How does a nanobody get a grip on a small protein whose strands and loops mix aromatic rings with charged and polar side chains? Covering the rings favors greasy residues, but any polar group buried along the way needs a hydrogen-bond partner.

The target is the transcriptional antiterminator Rof from Piscirickettsiaceae: MPISCHLYDQLEVAAMRKQTVRLTFEPPHSETVFEGVITDLFSRNGEEFLKAKNGDQENLVWPLEGLVSIERLKDPK

The starting nanobody is: QVQLQESGGGLVQAGGSLKLSCTASGLSPNFQSMGWFRQIARKKREFVASIGLSDGSTNYLDSVKGRFIISRDDAKNTLYLQMNSLKPEDTAVYYCAASYQERLSTNLGNVAYWGQGTQVTVSS

Predicted structure:
């Protein structure tokens, strides 16, 4: 399922503002949760992705397909 | 729908060898890496090995380096783990993993899809 325009707009705003977010994806088996700062939104082979960083991990790539929610995080625990 | 199915596990004596297979279906062309993790009873899943799908680069857990060889047959959509010089400490359920990340390592959250697992038991 493609993500809604509302979710996409939230991703764009979070990327522009360099906000730390928690992303939750609809799982085929178990939920997939990613926490980090979005650094890019792009398309590859007809599929849309976000690029992000998480602590000292950079250039992490997650698909937008299946995105259920975006949550702004306060201070990381 | 992405499905990963492992096979090739079993019982083997210490010093022996096994070759695990993971057949993949429904793969996204955007997956960048695949790998193997293992779960020793009552512990978290542990990274074992990964392979980059575009450049073939490999990454191994230090304790298996030189003993395990990860490889892939693109034509068969099959990931392999050749396990040599097996030790009782290698006893675990081995899981195939696929990811949009270029490289897998210790962070389990970077795995997009998991297989069902195959048991490897190494006896003394």
């Amino acid at each position: 399922m493609p993500i809604s325009c509302h979710l996409y707009d939230q991703l764009e705003v979070a990327a522009m503002r360099k906000q730390t977010v928690r992303l939750t994806f609809e799982p085929p088996h178990s939920e997939t949760v990613f926490e980090g700062v979005i650094t890019d939104l792009f398309s590859r082979n007809g599929e849309e992705f976000l690029k992000a960083k998480n602590g000292d991990q950079e250039n992490l790539v997650w698909p937008l397909e299946g995105l259920v929610s975006i949550e702004r995080l306060k201070d990381p625990k | 729908q992405v499905q990963l199915q492992e096979s090739g596990g079993g019982l083997v004596q210490a010093g022996g060898s096994l070759k695990l297979s993971c057949t993949a279906s429904g793969l996204s062309p955007n997956f960048q890496s695949m790998g193997w993790f293992r779960q020793i009873a009552r512990k978290k899943r542990e990274f074992v090995a990964s392979i980059g799908l575009s450049d073939g680069s490999t990454n191994y857990l230090d304790s298996v380096k030189g003993r395990f060889i990860i490889s892939r047959d693109d034509a068969k959509n099959t990931l392999y783990l050749q396990m040599n010089s097996l030790k009782p400490e290698d006893t675990a359920v081995y899981y195939c993993a696929a990811s949009y990340q270029e490289r897998l390592s210790t962070n389990l959250g970077n795995v997009a899809y998991w297989g069902q697992g195959t048991q490897v038991t190494v006896s003394s």

All structures and effects here come from computational predictions evaluated at the interface, not from measurements. Numbering runs sequentially along each chain. Mutations are always in the binder, and each mutant is built on the baseline, the best design so far.

The start has no dependable pose, so its residues have no assignable contacts. With S33T in CDR1 and Q101N/N110S in CDR3, predicted affinity holds about steady. These conservative polar swaps leave the pose unresolved.

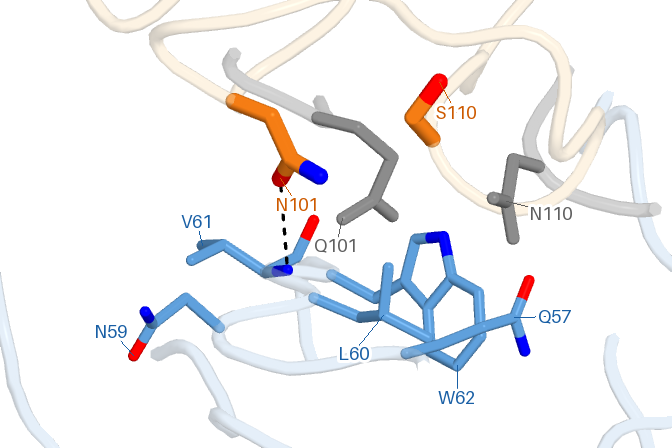
Q101N/N110S near target V61 and W62, with old side chains gray, new ones orange and the target blue. These views use one predicted model apiece and draw its polar contacts as dashes; the description keeps to bonds found in a majority of the models.

Y100Q/N107M/Y113L replaces two CDR3 tyrosines and an asparagine. The mutant is predicted to underperform the baseline, and offers no reliable contacts to explain why.

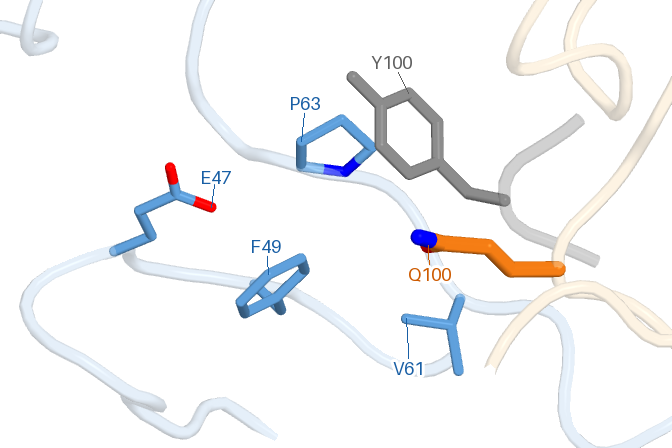
Y100Q beside target E47, F49 and P63.

Q101R/V111G/A112S adds a positive charge and strips hydrophobic bulk from CDR3. Compared with the baseline, it shows a loss of predicted affinity. The docking is still uncertain.

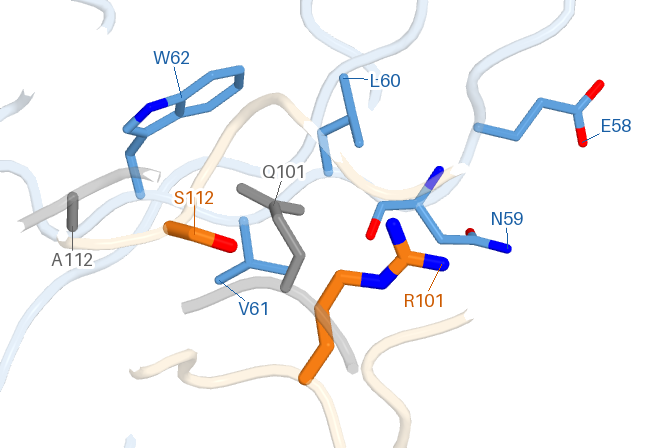
Q101R/A112S near target E58, V61 and W62.

N30T/G109N/Y113F changes both loops. With these introduced, modelled affinity falls, again without a pose to interpret.

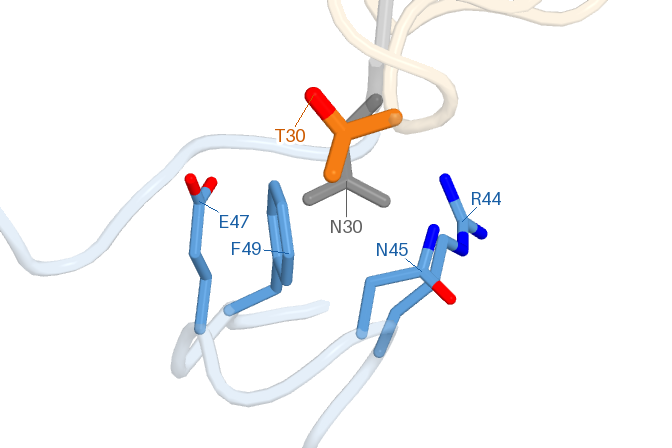
N30T beside target R44, N45 and E47.

N30W/Q32Y/Y100F puts two rings into CDR1 and removes a CDR3 hydroxyl. This binder ranks below the baseline in the predictions, and the extra aromatic surface finds no definite place to sit.

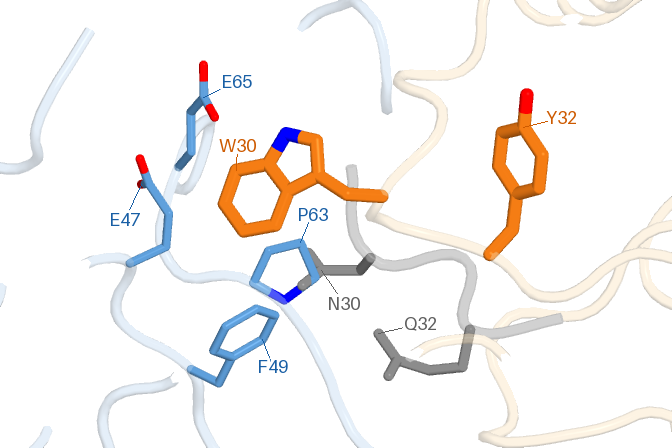
N30W/Q32Y near target E47 and F49, with the old binder laid onto the new pose.

Y100Q/N107Y/G109D removes one CDR3 tyrosine, adds another and introduces an acid. It shows a loss of computed affinity, with the pose still unsettled.

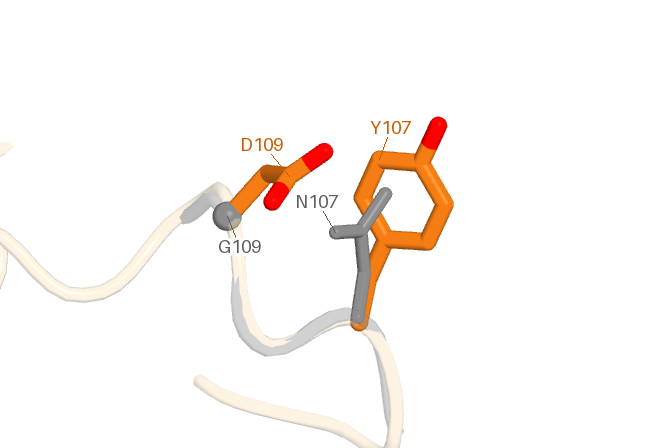
N107Y/G109D, with the old binder laid onto the new pose and no target residue close enough to draw.

Q101N/V111M/A112I shortens an amide and enlarges two hydrophobic side chains. Predicted affinity rises sharply, a credible pose appears, and this becomes the baseline. M111 nestles against target F25, H29, W62 and P63. N101 rests on target V61 and hydrogen-bonds to its backbone, while I112 only grazes target H29. A flexible methionine suits such a cluster of rings and is the likeliest anchor, especially as Q101N did not help in its earlier combination, but no mutant isolates it.

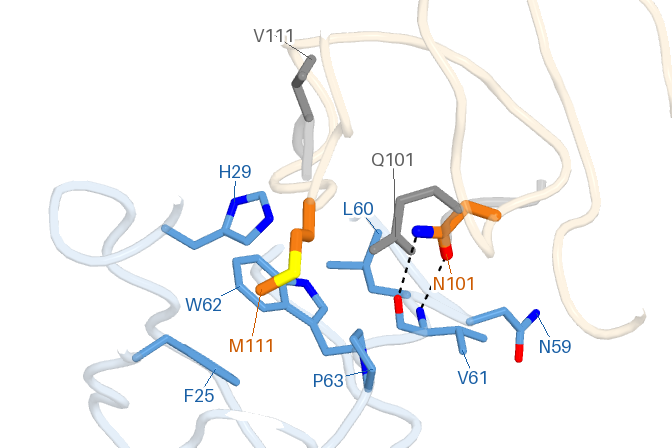
Q101N/V111M with target F25, H29, V61, W62 and P63.

Next is P29I/Y100R/N107W. Binder Y100 hydrogen-bonds to target E47 and lies against F49 and P63, whereas P29 and N107 merely brush target N45 and Q57. The mutant is predicted to fall far short of the baseline. The pose dissolves, perhaps because arginine, although it could pair with E47, cannot replace the ring's packing.

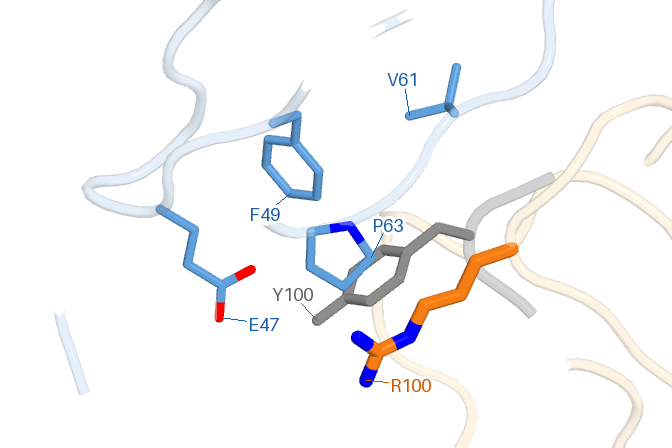
Y100R beside target E47, F49 and P63.

P29S/N30Y/I112Y changes two lightly engaged residues along with N30, which hydrogen-bonds to target R44, N45 and E47 and packs against R44 and F49. Predicted affinity shows a large loss. No reliable pose remains, and a plausible reason is that tyrosine is too big for the polar niche the small amide occupies.

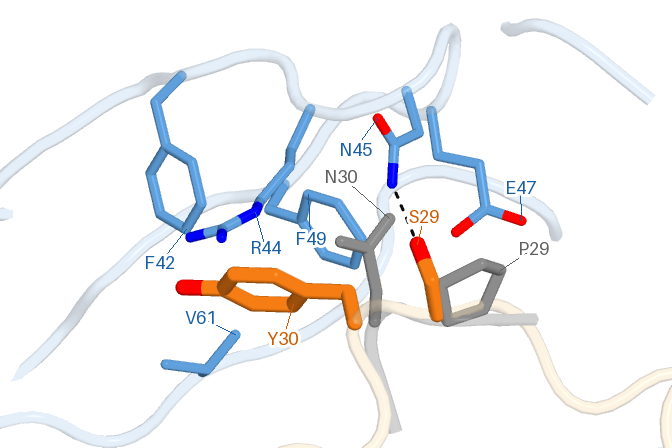
P29S/N30Y near target R44, N45, E47 and F49.

S28Q/N30K/L108F alters that same N30, plus S28, which hydrogen-bonds to target E47, and L108, which leans on target Q57. Modelled affinity drops steeply. The pose is again lost. Both CDR1 replacements may overreach their partners, and lysine would bring a positive charge near target R44.

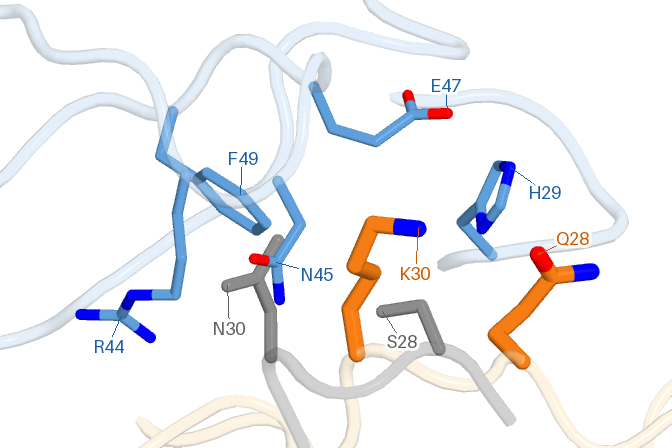
S28Q/N30K near target R44, N45 and E47.

In Q32E/N110L/Y113W, the outgoing Q32 skims target R44, N110 skims L60 and W62, and Y113 packs against target H29. This binder is predicted to outperform the baseline and takes its place. W113 now covers target P63 as well as H29, probably thanks to its broader ring. L110 adds a light touch on target T32, and binder E32 offers a complementary charge to R44, though that contact stays faint. Any of the three may contribute.

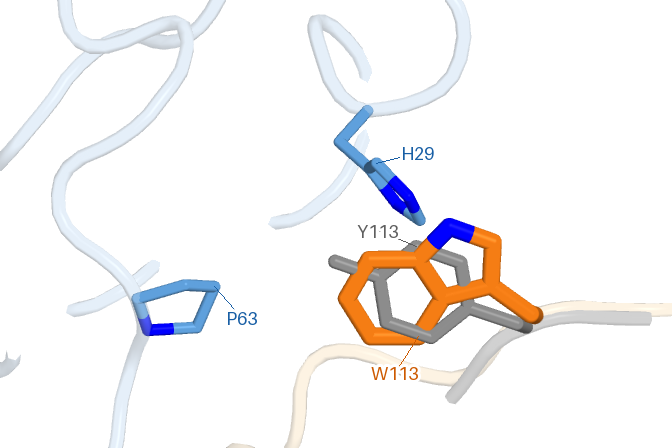
Y113W with target H29 and P63.

S33T/T106D/N107Y changes residues with no stable target contact in this baseline. The mutant shows a large loss of computed affinity. Yet D106 gains a hydrogen bond to target Q57 and the I112 backbone gains one to target S30, while T33 and Y107 stay unengaged. The contacts don't explain the drop.

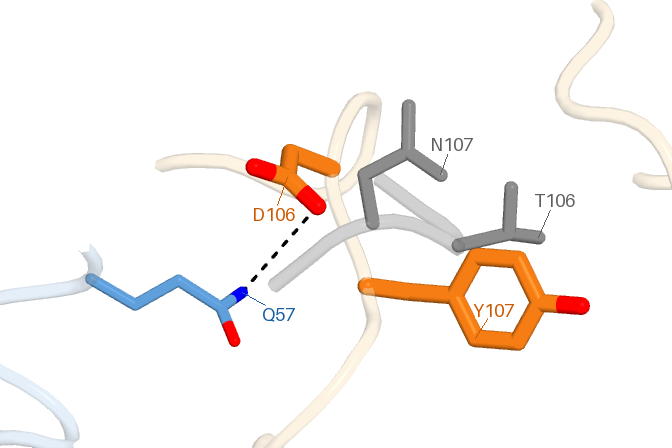
T106D/N107Y near target Q57, with the old binder laid onto the new pose.

N30S/L108I/L110F alters the N30 network, the L108 contact with target Q57 and the lightly touching L110. Predicted affinity falls a long way. Binder S30 keeps the same hydrogen-bond partners and F110 packs against target T32 and W62, but I108 only grazes Q57 and L60. Although CDR1 gains some packing, three binder-to-target contacts vanish elsewhere: Y100 to E47, the G109 backbone to W62, and M111 to F25. The changes may unseat CDR3.

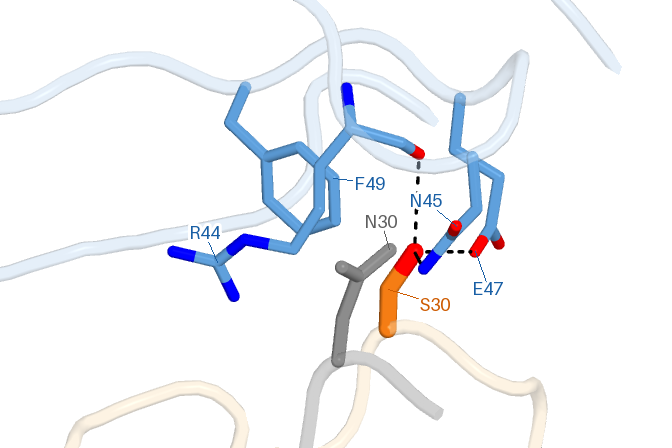
N30S with target R44, N45, E47 and F49.

S28N/G109E/I112F replaces the serine bonded to target E47, the glycine whose backbone bonds to target W62, and the isoleucine grazing target H29. The mutant ranks far below the baseline in predicted binding. N28 and F112 keep their predecessors' contacts and W113 picks up target P28, but E109 loses the backbone bond and M111 leaves target F25. A long side chain at 109 may push the loop away.

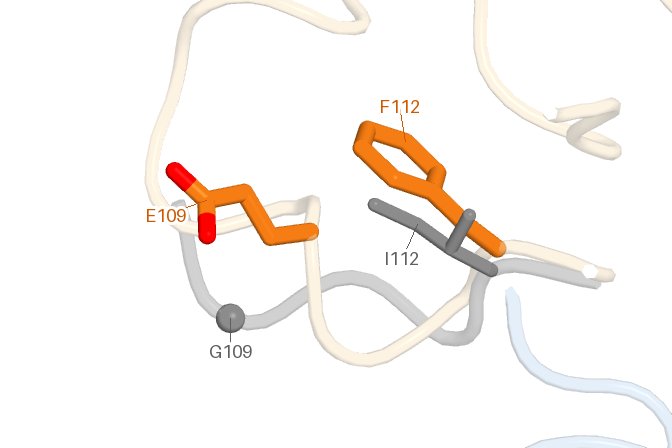
G109E/I112F, with the old binder laid onto the new pose and no target residue close enough to draw.

G109K/L110N/W113Y changes that glycine again and reverts L110, lightly touching target T32, L60 and W62, and W113, lying on H29 and P63. It shows a loss of predicted affinity. N110 engages target T32 and L108 reaches L60, but K109 has no lasting contact, Y113 gives up P63, and M111 slips off F25 and H29. Since both charges at 109 lose the backbone bond, length looks a likelier problem than sign.

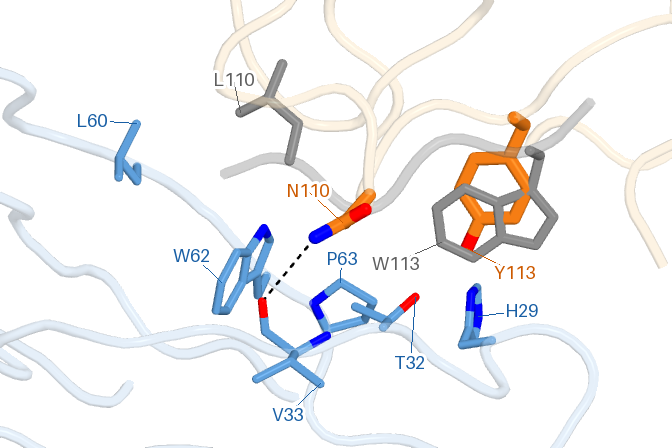
L110N/W113Y near target H29, T32, W62 and P63.

P29A/Y100D/G109S affects the faint contact with target N45, the tyrosine on E47, F49 and P63, and the backbone bond to W62. Computed affinity plunges, and the pose becomes unreliable. Aspartate at 100 is a natural suspect, since it removes the ring and puts an acid near target E47.

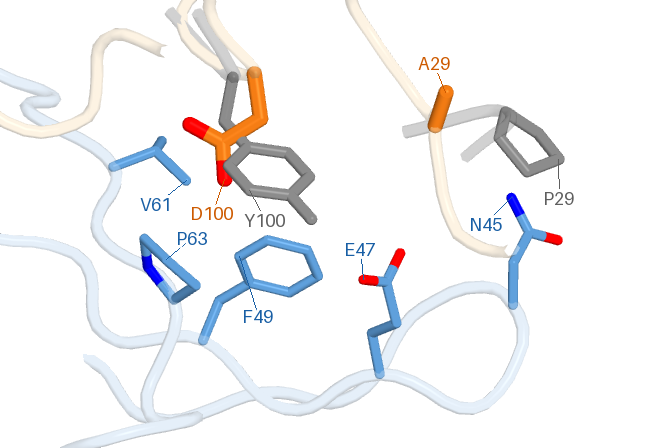
P29A/Y100D near target N45, E47 and F49, with the mutant laid onto the earlier design's pose.

Y100R/R103G/G109I replaces the same tyrosine and glycine, plus R103, which has no consistent contact. This binder is predicted to underperform the baseline by a wide margin. It has no trustworthy pose, as with the earlier Y100R combination, though a branched residue at 109 could also hurt.

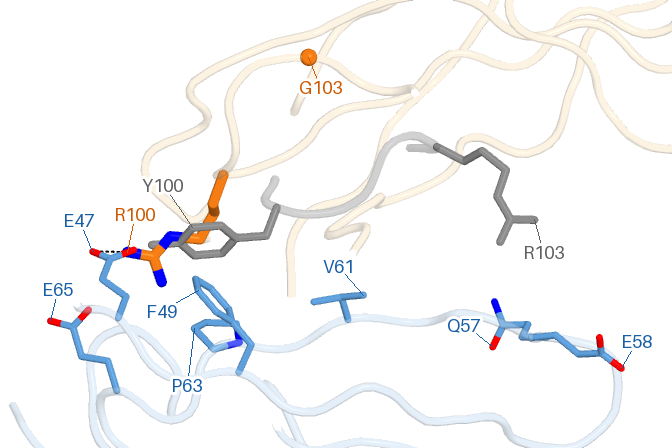
Y100R/R103G near target E47, F49, E58 and P63.

S33T/T106D/G109S changes two unengaged residues and the glycine bonded to target W62. It shows a gain in predicted affinity and becomes the baseline. S109 keeps that backbone bond, packs against target F34, and adds hydrogen bonds to N54 and Q57, while T33 and D106 make no lasting contact. The same S33T/T106D pair fared badly with N107Y, so serine is the probable source of the gain: small enough to fit, with a hydroxyl for the neighboring amides. Its earlier loss alongside P29A/Y100D suggests it needs the rest of the interface intact.

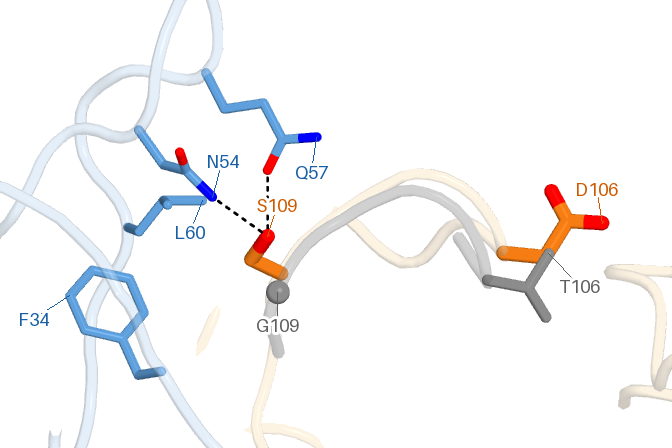
G109S/T106D with target F34, N54 and Q57.

N101Q/R103P/W113Y alters N101, bonded to the target V61 backbone, R103, now bonded to the target E58 backbone, and W113, on H29 and P63. Modelled affinity falls sharply, and the pose is lost. Glutamine may overshoot V61, proline cannot donate a hydrogen bond, and tyrosine covers less surface, but their effects can't be separated.

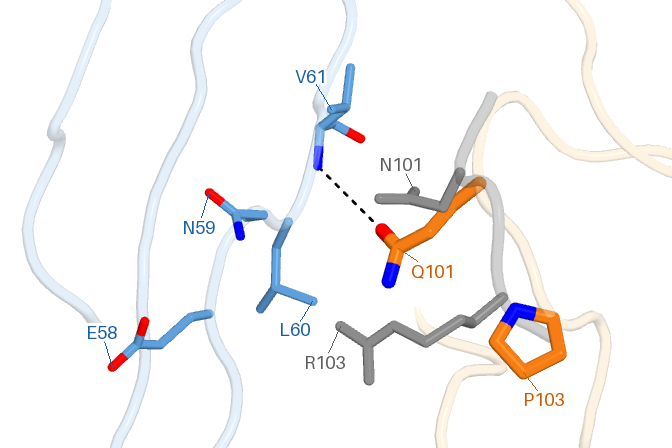
N101Q/R103P near target E58 and V61.

The best design overall carries Q32E/S33T/Q101N/T106D/G109S/N110L/V111M/A112I/Y113W. It is predicted to bind far better than the start, with moderate confidence in its interface: QVQLQESGGGLVQAGGSLKLSCTASGLSPNFETMGWFRQIARKKREFVASIGLSDGSTNYLDSVKGRFIISRDDAKNTLYLQMNSLKPEDTAVYYCAASYNERLSDNLSLMIWWGQGTQVTVSS

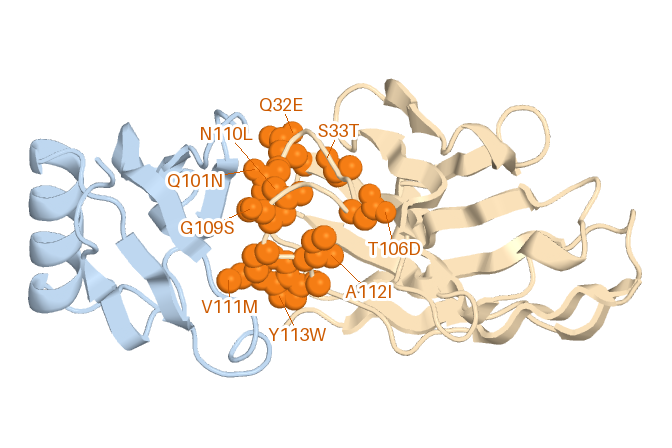
The final complex, with the target pale blue, the binder pale orange and side chains that differ from the start as orange spheres.

For this target, the predictions favor hydrophobic packing from CDR3 surrounded by short polar side chains. Binder position 111 suits a flexible hydrophobe against target F25, H29, W62 and P63, with a broad ring at 113 beside it. Position 100 favors tyrosine, which both covers target F49 and P63 and bonds to E47. Asparagine at 101 and arginine at 103 reach the target backbone, and serine at 109 fits among target F34, N54 and Q57. In CDR1, S28 and N30 serve the polar patch of target R44, N45 and E47, and E32 forms a salt bridge with R44 in the final model.

The predictions disfavor replacing Y100 or N30, putting long or branched side chains at 109, and accepting new peripheral contacts that cost M111 its hold on target F25. Since every mutant changes several residues, these single-position preferences remain inferences.